# A Nanobody Against a Bacterial NUDIX Hydrolase

The surface covered by this nanobody spanned strands, helices and loops of a bacterial NUDIX hydrolase, mixing methionines and aromatic rings with charged side chains. All structures and binding effects described here were predicted by computation, and none was measured experimentally.

Target sequence: MKTIDIVGENYCGNWDKTRTACRGIVIDGDRILLSYAAKTNQWMIPGGGLESNESDEECCIREIAEETGIVVETSQCLLEIDEYYGDWKWVNRYFNCKAIGTTEIKQTEREIQVGMEPRWLEISEIKNIFSQYDSYKGIHEMRSGMYLREYTALSELINSNK

Starting nanobody: EVQLVESGGGVVQPGGSLRLSCAASGFTFSKYPMYWYRQAAGIERELIASINTGGKAGYVDSVKGRFTISRDNSENTMYLQMNSLRAEDTGLYYCAALGLEDGFDYAFYWGQGTLVTVSS

In silico complex, binder last:
Amino acid sequence: MKTIDIVGENYCGNWDKTRTACRGIVIDGDRILLSYAAKTNQWMIPGGGLESNESDEECCIREIAEETGIVVETSQCLLEIDEYYGDWKWVNRYFNCKAIGTTEIKQTEREIQVGMEPRWLEISEIKNIFSQYDSYKGIHEMRSGMYLREYTALSELINSNK
Amino acid sequence: EVQLVESGGGVVQPGGSLRLSCAASGFTFSKYPMYWYRQAAGIERELIASINTGGKAGYVDSVKGRFTISRDNSENTMYLQMNSLRAEDTGLYYCAALGLEDGFDYAFYWGQGTLVTVSS
Repeated sequence: MKTIDIVGENYCGNWDKTRTACRGIVIDGDRILLSYAAKTNQWMIPGGGLESNESDEECCIREIAEETGIVVETSQCLLEIDEYYGDWKWVNRYFNCKAIGTTEIKQTEREIQVGMEPRWLEISEIKNIFSQYDSYKGIHEMRSGMYLREYTALSELINSNK
Repeated sequence: EVQLVESGGGVVQPGGSLRLSCAASGFTFSKYPMYWYRQAAGIERELIASINTGGKAGYVDSVKGRFTISRDNSENTMYLQMNSLRAEDTGLYYCAALGLEDGFDYAFYWGQGTLVTVSS
């Protein structure tokens, strides 16, 4: 398992808050599943927060099913990206996933508020979206950081960037 | 609980000015960048301005030179000074914060919005 650090401009130099999220790169042919927050025009690799009494793999499977309705098989954790912003450390664990079925979407109130919906996109479309991370610097620092993280994850786990 | 409460909206003539406020609570305000979005009828919310922890502002082209974002970390309040208002500035104005206490990086905390109407 590889670990990468991303240090935000606003990082305090230490942290006293942390959270782990498990995220799955769900591949079906030459398409990858994303989550799209329609009300803010924001893209992300599907996943969510690790809960007590579940493994990383169980978290990845559960969050993808709840968020997108896609049932997956996962690899073991292949990549960890640790992000440092403010007084937080955000641990992001990434898995390669294969779609094996469907189930009912069970969105949280917050996901409903942002108009969250699943989307299948070609790898080149996804790279175009997340490679825009620099265009958000100076305007939308958190999106800049999140898109850099997602671009980094795709570059590490999808061996061809072209 | 993160709470964002916008105020200062109203009706104004073209060329007029308004000052919006966003009162924040439930997180360490000084450690996070803050954002203003607006939403015109039939359009999705659009980012218009941002301010980082050190007070450095960012603006989209449509508001540059007319709007000024600022923050007062001692009062946990963000401001938007809007000058030279135009009809296309009409809409709901939201303050926003992302990924604060619960760690969800797609989650956005929003205020209720404050309505700005620019009418001739």

Residues are numbered sequentially along each chain, without an antibody numbering scheme. In the starting model, the binder's CDR3 loop lay against target Met44, Arg110, Met116, Met142 and Met146. CDR1 met target Asp87 and Trp88, while CDR2 and the framework covered target Ile139 and His140. Each mutant was made from, and compared with, the best design so far, called the parent.

## 1. A107E

Binder Ala107, in CDR3, had rested against target Arg110. With glutamate in its place, the mutant was superior by the score and became the parent.

Glu107 had no stable partner. Elsewhere, binder Glu101 gained a salt bridge to target Lys17, and binder Tyr37 traded a hydrogen bond to target His140 for packing against Thr40. Any benefit may therefore have been indirect.

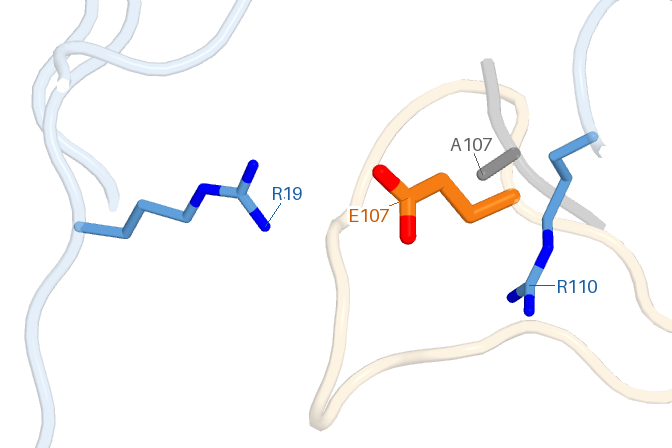
A107E beside target Arg19 and Arg110, with the old side chain gray, the new one orange and target residues blue. Each close-up shows one of several predicted models, with close polar atoms joined by dashes; the text follows the consensus of the predictions, so the two can differ.

## 2. G58L/Y106W/Y109H

Binder Gly58, in CDR2, had grazed target Gly138 and Ile139. In CDR3, Tyr106 had packed against target Met44, Val114 and Met116, and Tyr109 had lain against target Arg110 and hydrogen-bonded to it. The combination proved far inferior by the score.

No reliable binding arrangement emerged, and the effects of the three mutations could not be separated.

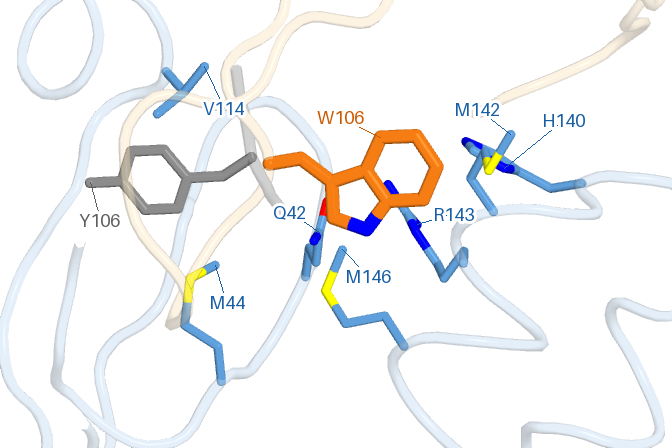
Y106W overlaid on the parent's pose, near target Met44, Val114 and Met146.

## 3. D102W

Tryptophan replaced CDR3 Asp102, which had formed a salt bridge with target Arg110. By the score, this mutant was far inferior.

It could not be placed confidently on the target. Loss of the charge pair, the bulk of the indole ring, or both may have been responsible.

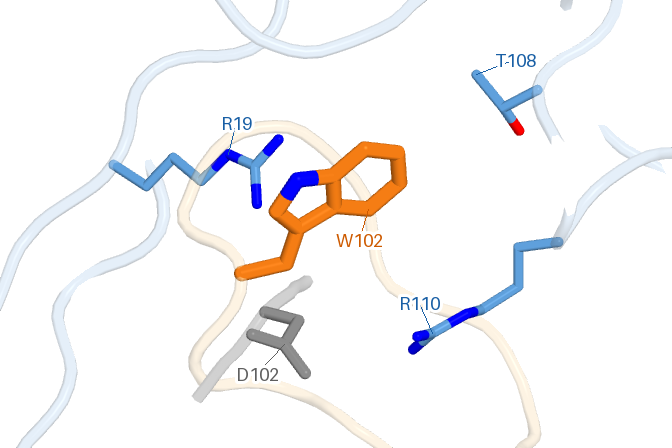
D102W overlaid on the parent's pose, with target Arg19, Thr108 and Arg110.

## 4. E107G

Binder Glu107, which had no lasting contact with the target, became glycine. The result was greatly inferior to the parent.

The pose became uncertain, which lost contacts could not explain. Since alanine had also supported a defined complex, glycine may have left CDR3 too flexible.

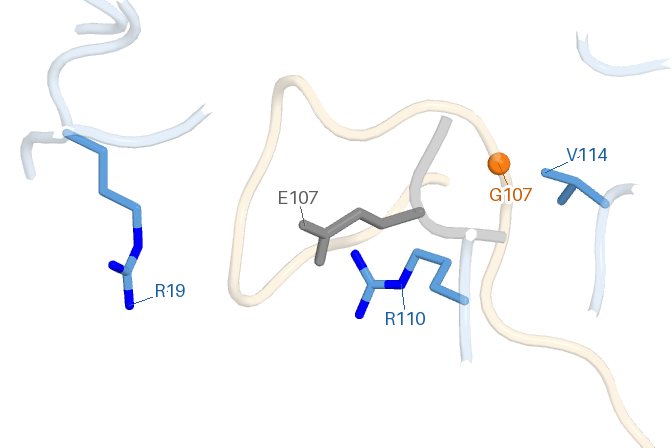
E107G with target Arg19, Arg110 and Val114.

## 5. Y106W

This mutation alone enlarged binder Tyr106, which had sat against target Met44, Val114 and Met116. The mutant scored as far inferior.

No dependable complex was predicted. Tryptophan generally suits methionine-rich surfaces, but this version of the loop may have been unable to present the larger ring.

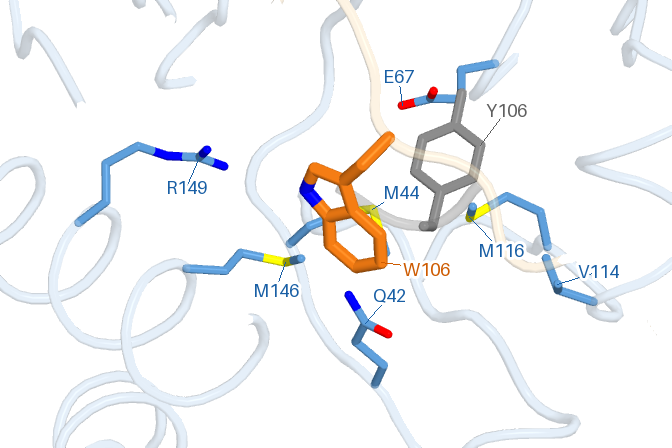
Y106W superimposed on the parent's pose, among target Gln42, Met44, Val114 and Met116.

## 6. F104L/Y106W/E107G

Within CDR3, Phe104 had brushed target Trp90, Tyr106 had covered the patch around target Met44, and Glu107 had lacked a steady partner. Changing all three gave a far inferior score.

The binder's placement was unresolved. Y106W and E107G had each been damaging alone, and leucine at position 104 did not rescue them.

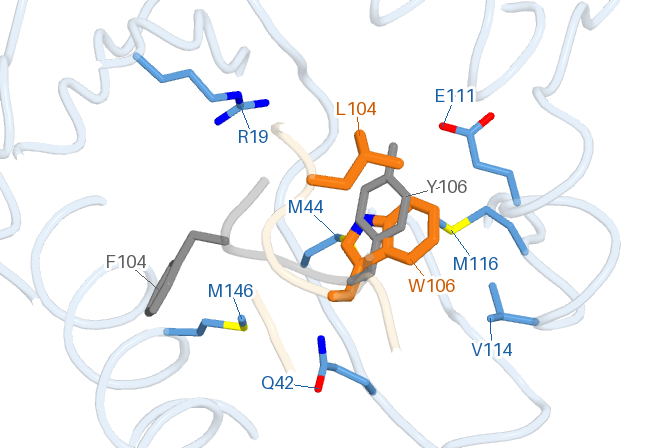
Y106W and F104L near target Arg19, Met44, Val114 and Met116.

## 7. P33N/F104P/Y106W

Binder Pro33, in CDR1, had made no persistent contact. In CDR3, Phe104 had only skimmed target Trp90, while Tyr106 had met target Met44, Val114 and Met116. This mutant was far superior by the score, and all three mutations joined A107E in the parent.

Binder Pro104 packed against target Glu83, Trp90 and Met142, binder Trp106 lay on target Met44 and Met116, and binder Asn33 just reached target Met142. Binder Glu101 exchanged its salt bridge to target Lys17 for packing against Trp88.

Because Y106W alone had been harmful, its effect evidently depended on its companions. Proline restricts the backbone and may have shaped CDR3 to accommodate the indole, although no mutant separated F104P from P33N.

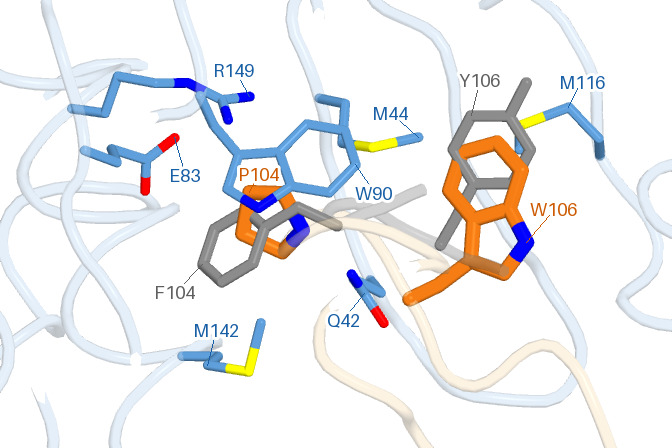
Y106W and F104P with target Met44, Glu83, Trp90, Met116 and Met142.

## 8. Y35L

Leucine replaced CDR1 Tyr35, which had leaned on target His140. Against the new parent, the mutant was far inferior by the score.

Its pose could not be established. A flat aromatic ring may have supported the histidine in a way that a shorter, branched side chain could not.

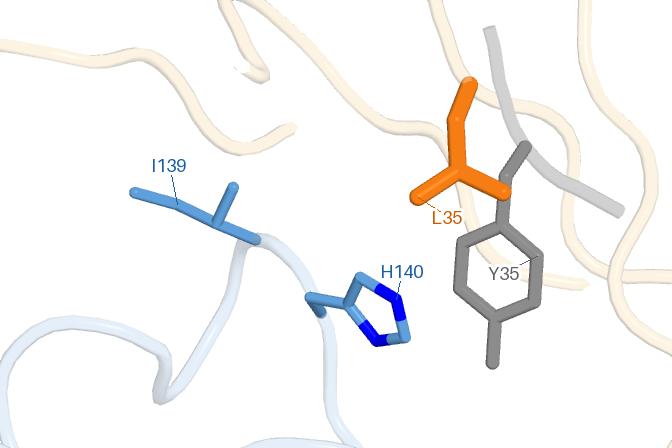
Y35L beside target Ile139 and His140.

## 9. Y35S/S50W/E101Y

Binder Tyr35 had contacted target His140, Ser50 in CDR2 had hydrogen-bonded to the backbone of target Ile139, and Glu101 in CDR3 had touched target Trp88. Their joint replacement was far inferior.

No trustworthy pose remained. Removing the ring at position 35 might have sufficed, as Y35L suggested, but the other mutations could also have contributed.

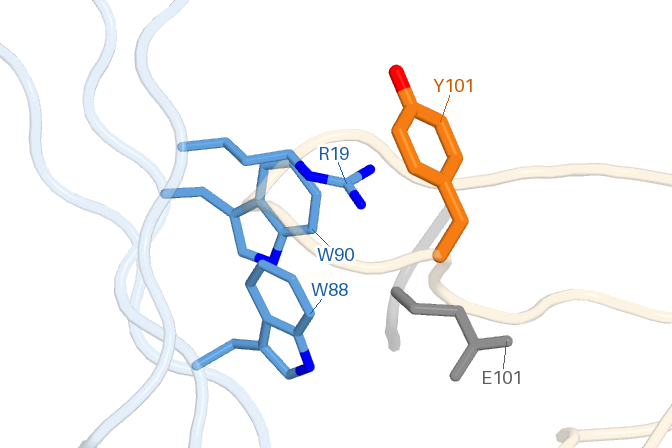
E101Y overlaid on the parent's pose, with target Arg19, Trp88 and Trp90.

## 10. K56R/D105E/E107Y

CDR2 Lys56 had only grazed target Glu9. Binder Asp105 had formed salt bridges with target Arg23 and Arg149, packed against Met44 and hydrogen-bonded through its backbone to Gln42. In this parent, binder Glu107 had also engaged the target, pairing with Arg143 and both packing against and hydrogen-bonding to His140. The score marked the mutant as far inferior.

The complex was poorly defined. Lengthening one acidic side chain and removing another plausibly disrupted the pairing with the target's arginines.

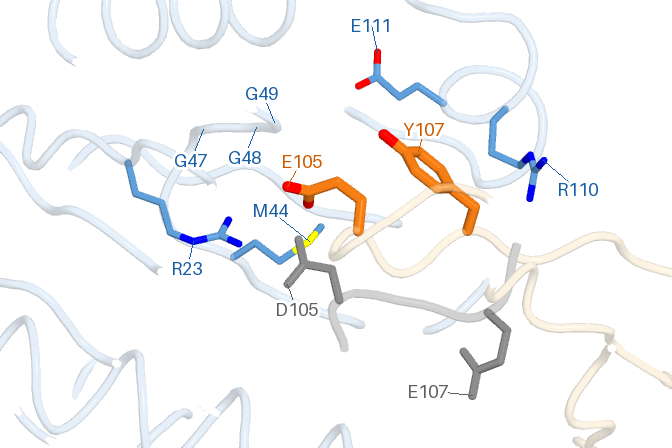
D105E and E107Y with target Arg23, Met44, Arg110 and Glu111.

## 11. E101D

Binder Glu101, which had lain against target Trp88, was shortened by one methylene group. The mutant was inferior by the score.

Asp101 kept that packing and added a hydrogen bond to the same tryptophan. However, binder Pro104 lost contact with target Glu83 and Met142, and binder Tyr37 lost its hydrogen bond to target Arg143. These losses may have outweighed the gains, which included extra packing by binder Trp106.

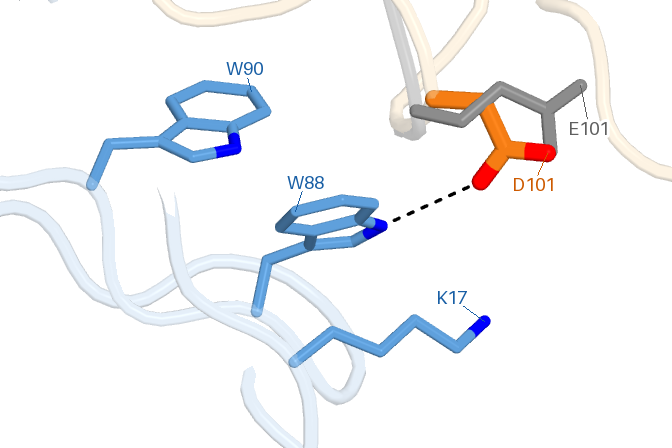
E101D near target Lys17, Trp88 and Trp90.

## 12. G103Y/P104F/F108Y

In CDR3, Gly103 had lightly touched target Trp90 and Met142, Pro104 had fitted against those residues and target Glu83, and Phe108 had rested on target Arg110. This aromatic set was far inferior to the parent.

The binder shifted. Its Tyr103 met target Glu83, Tyr85, Met142 and Met146, its Phe104 met Arg19, Ala21 and Trp90, and its Tyr108 hydrogen-bonded to His140. Meanwhile, the salt bridge from binder Asp105 to target Arg23 disappeared. The rings seem to have won their contacts by displacing a better arrangement.

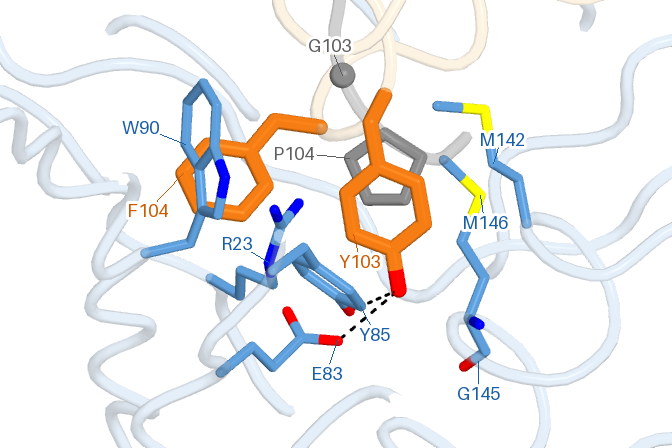
P104F and G103Y, with the parent laid onto the new pose, near target Glu83, Tyr85, Trp90 and Met142.

## 13. G103F/P104V/F108E

The same binder positions changed again: Gly103 and Pro104, which had faced target Trp90 and Met142, and Phe108, which had touched target Arg110. An inferior score resulted.

Binder Phe103 packed against target Arg19 and Trp90, and binder Glu108 formed a salt bridge with target Arg110, but Val104 made only glancing contacts with the target. As in the preceding mutant, losing proline's fit and rigidity was a possible cause, though not an isolated one.

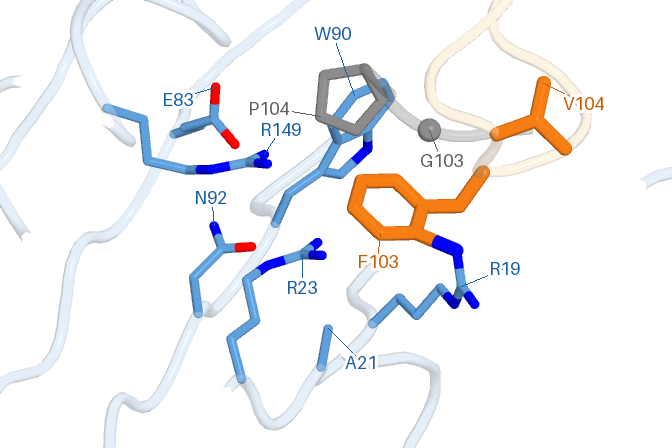
G103F and P104V with target Arg19, Glu83 and Trp90.

## 14. E107P

Proline replaced binder Glu107, the partner of target His140 and Arg143. By the score, the change was inferior.

Pro107 instead touched target Val114 and made a backbone hydrogen bond to target Arg110. These contacts probably did not compensate for removing a carboxylate from beside a histidine and an arginine.

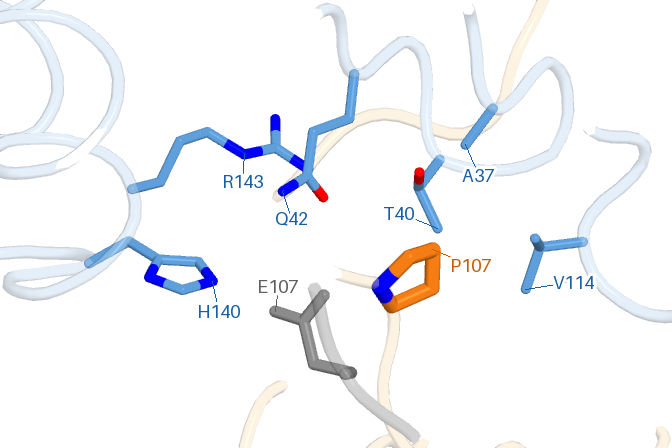
E107P among target Val114, His140 and Arg143.

## 15. L98D

Leu98, near the start of CDR3, had packed against target Met142. Its aspartate mutant was inferior to the parent.

Asp98 still touched the methionine, but the pose moved, separating binder Tyr37 from target Arg143 and binder Pro104 from target Glu83. A charged group is costly to remove from water and was probably a poor match for this nonpolar neighbour.

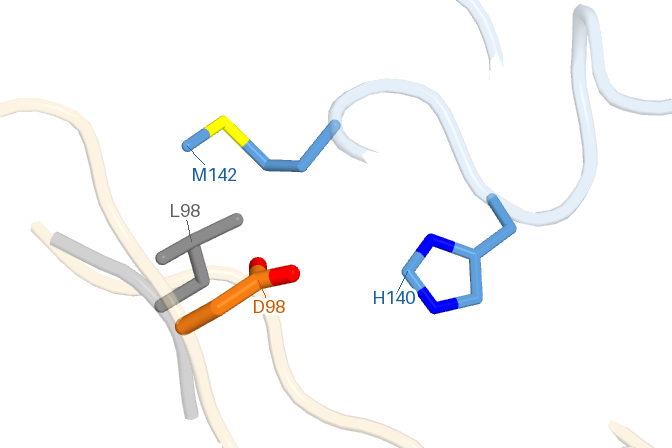
L98D beside target His140 and Met142.

## 16. N52T

Threonine replaced CDR2 Asn52, which had no consistent contact with the target. The score was essentially unchanged, and the parent was retained.

Thr52 likewise found no partner, and added packing elsewhere brought no clear advantage. The position apparently lay outside the working interface.

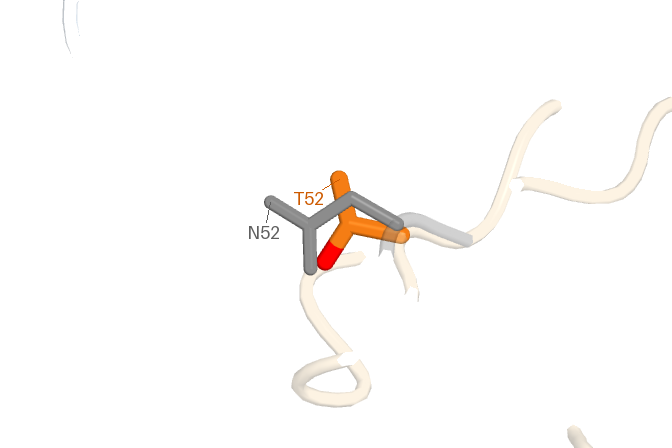
N52T, with no target residue near enough to be drawn.

## 17. N33Q/S50P/G103K

Binder Asn33 and Gly103 had both skirted target Met142, with the glycine also near target Trp90. Binder Ser50 had hydrogen-bonded to the backbone of target Ile139. Together, the mutations were far inferior by the score.

No convincing pose was found. Proline lacks serine's hydroxyl and can distort a strand, while lysine might have crowded CDR3, but neither explanation was tested alone.

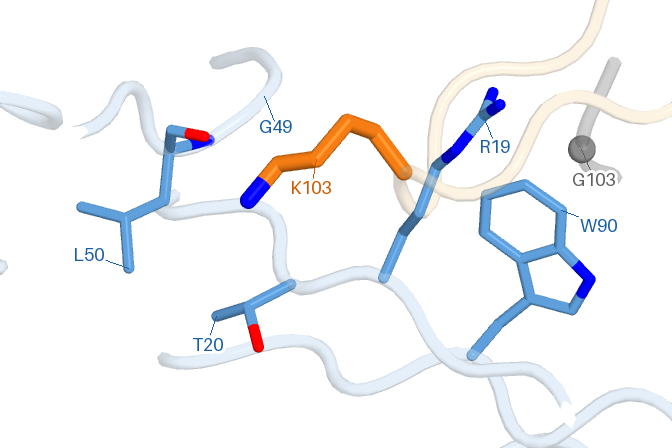
G103K overlaid on the parent's pose, near target Arg19, Thr20 and Trp90.

## 18. E101Y/D105E/Y109L

In CDR3, Glu101 had contacted target Trp88, Asp105 had bridged target Arg23 and Arg149, and Tyr109 had held target Arg110 by packing and a hydrogen bond. The mutant came out far inferior.

Its binding geometry was uncertain. Each position had also been changed in an earlier unfavourable combination, so the responsibility could not be assigned.

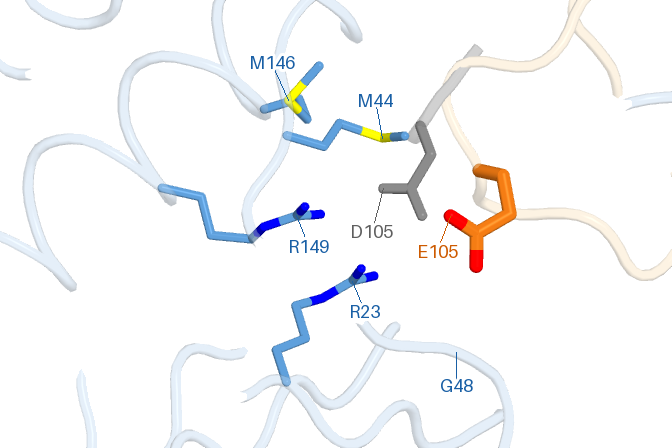
D105E superimposed on the parent's pose, with target Arg23, Met44 and Arg149.

## What the Target Favoured

The best design overall was mutant 7, carrying P33N/F104P/Y106W/A107E. It was far superior to the starting nanobody by the score, and its interface was predicted with confidence.

Final nanobody: EVQLVESGGGVVQPGGSLRLSCAASGFTFSKYNMYWYRQAAGIERELIASINTGGKAGYVDSVKGRFTISRDNSENTMYLQMNSLRAEDTGLYYCAALGLEDGPDWEFYWGQGTLVTVSS

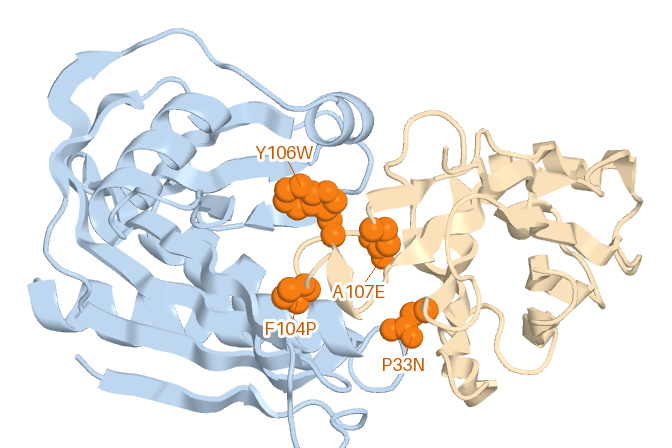
The final complex, with the target pale blue, the binder pale orange and side chains that differ from the start shown as orange spheres.

The predictions favoured a CDR3 that matched nonpolar groups to the target's methionines and acids to its arginines. Binder Leu98, Leu100 and Pro104 gathered around target Met142, while binder Trp106 covered target Met44 and Met116. That tryptophan was favourable only in company with binder Asn33 and Pro104. Binder Asp105 paired with target Arg23 and Arg149, and binder Glu107 with target Arg143.

Around this centre, the preferred model kept aromatic binder Tyr35 against target His140, the small polar Ser50 of CDR2 at target Ile139, and the rings of binder Phe108 and Tyr109 against target Arg110. Single mutations supported the binder's Tyr35, Leu98, Glu101, Glu107 and, in an earlier parent, Asp102. The other preferences rested on contacts and combined mutations.

The predictions disfavoured charge at binder position 98, tryptophan at 102, glycine or proline at 107, loss of the ring at 35, and combinations that enlarged 103 or lengthened 105. Added contacts did not by themselves improve predicted binding, and the arrangement most worth preserving was the packing around target Met142 together with the salt bridges to the target's arginines.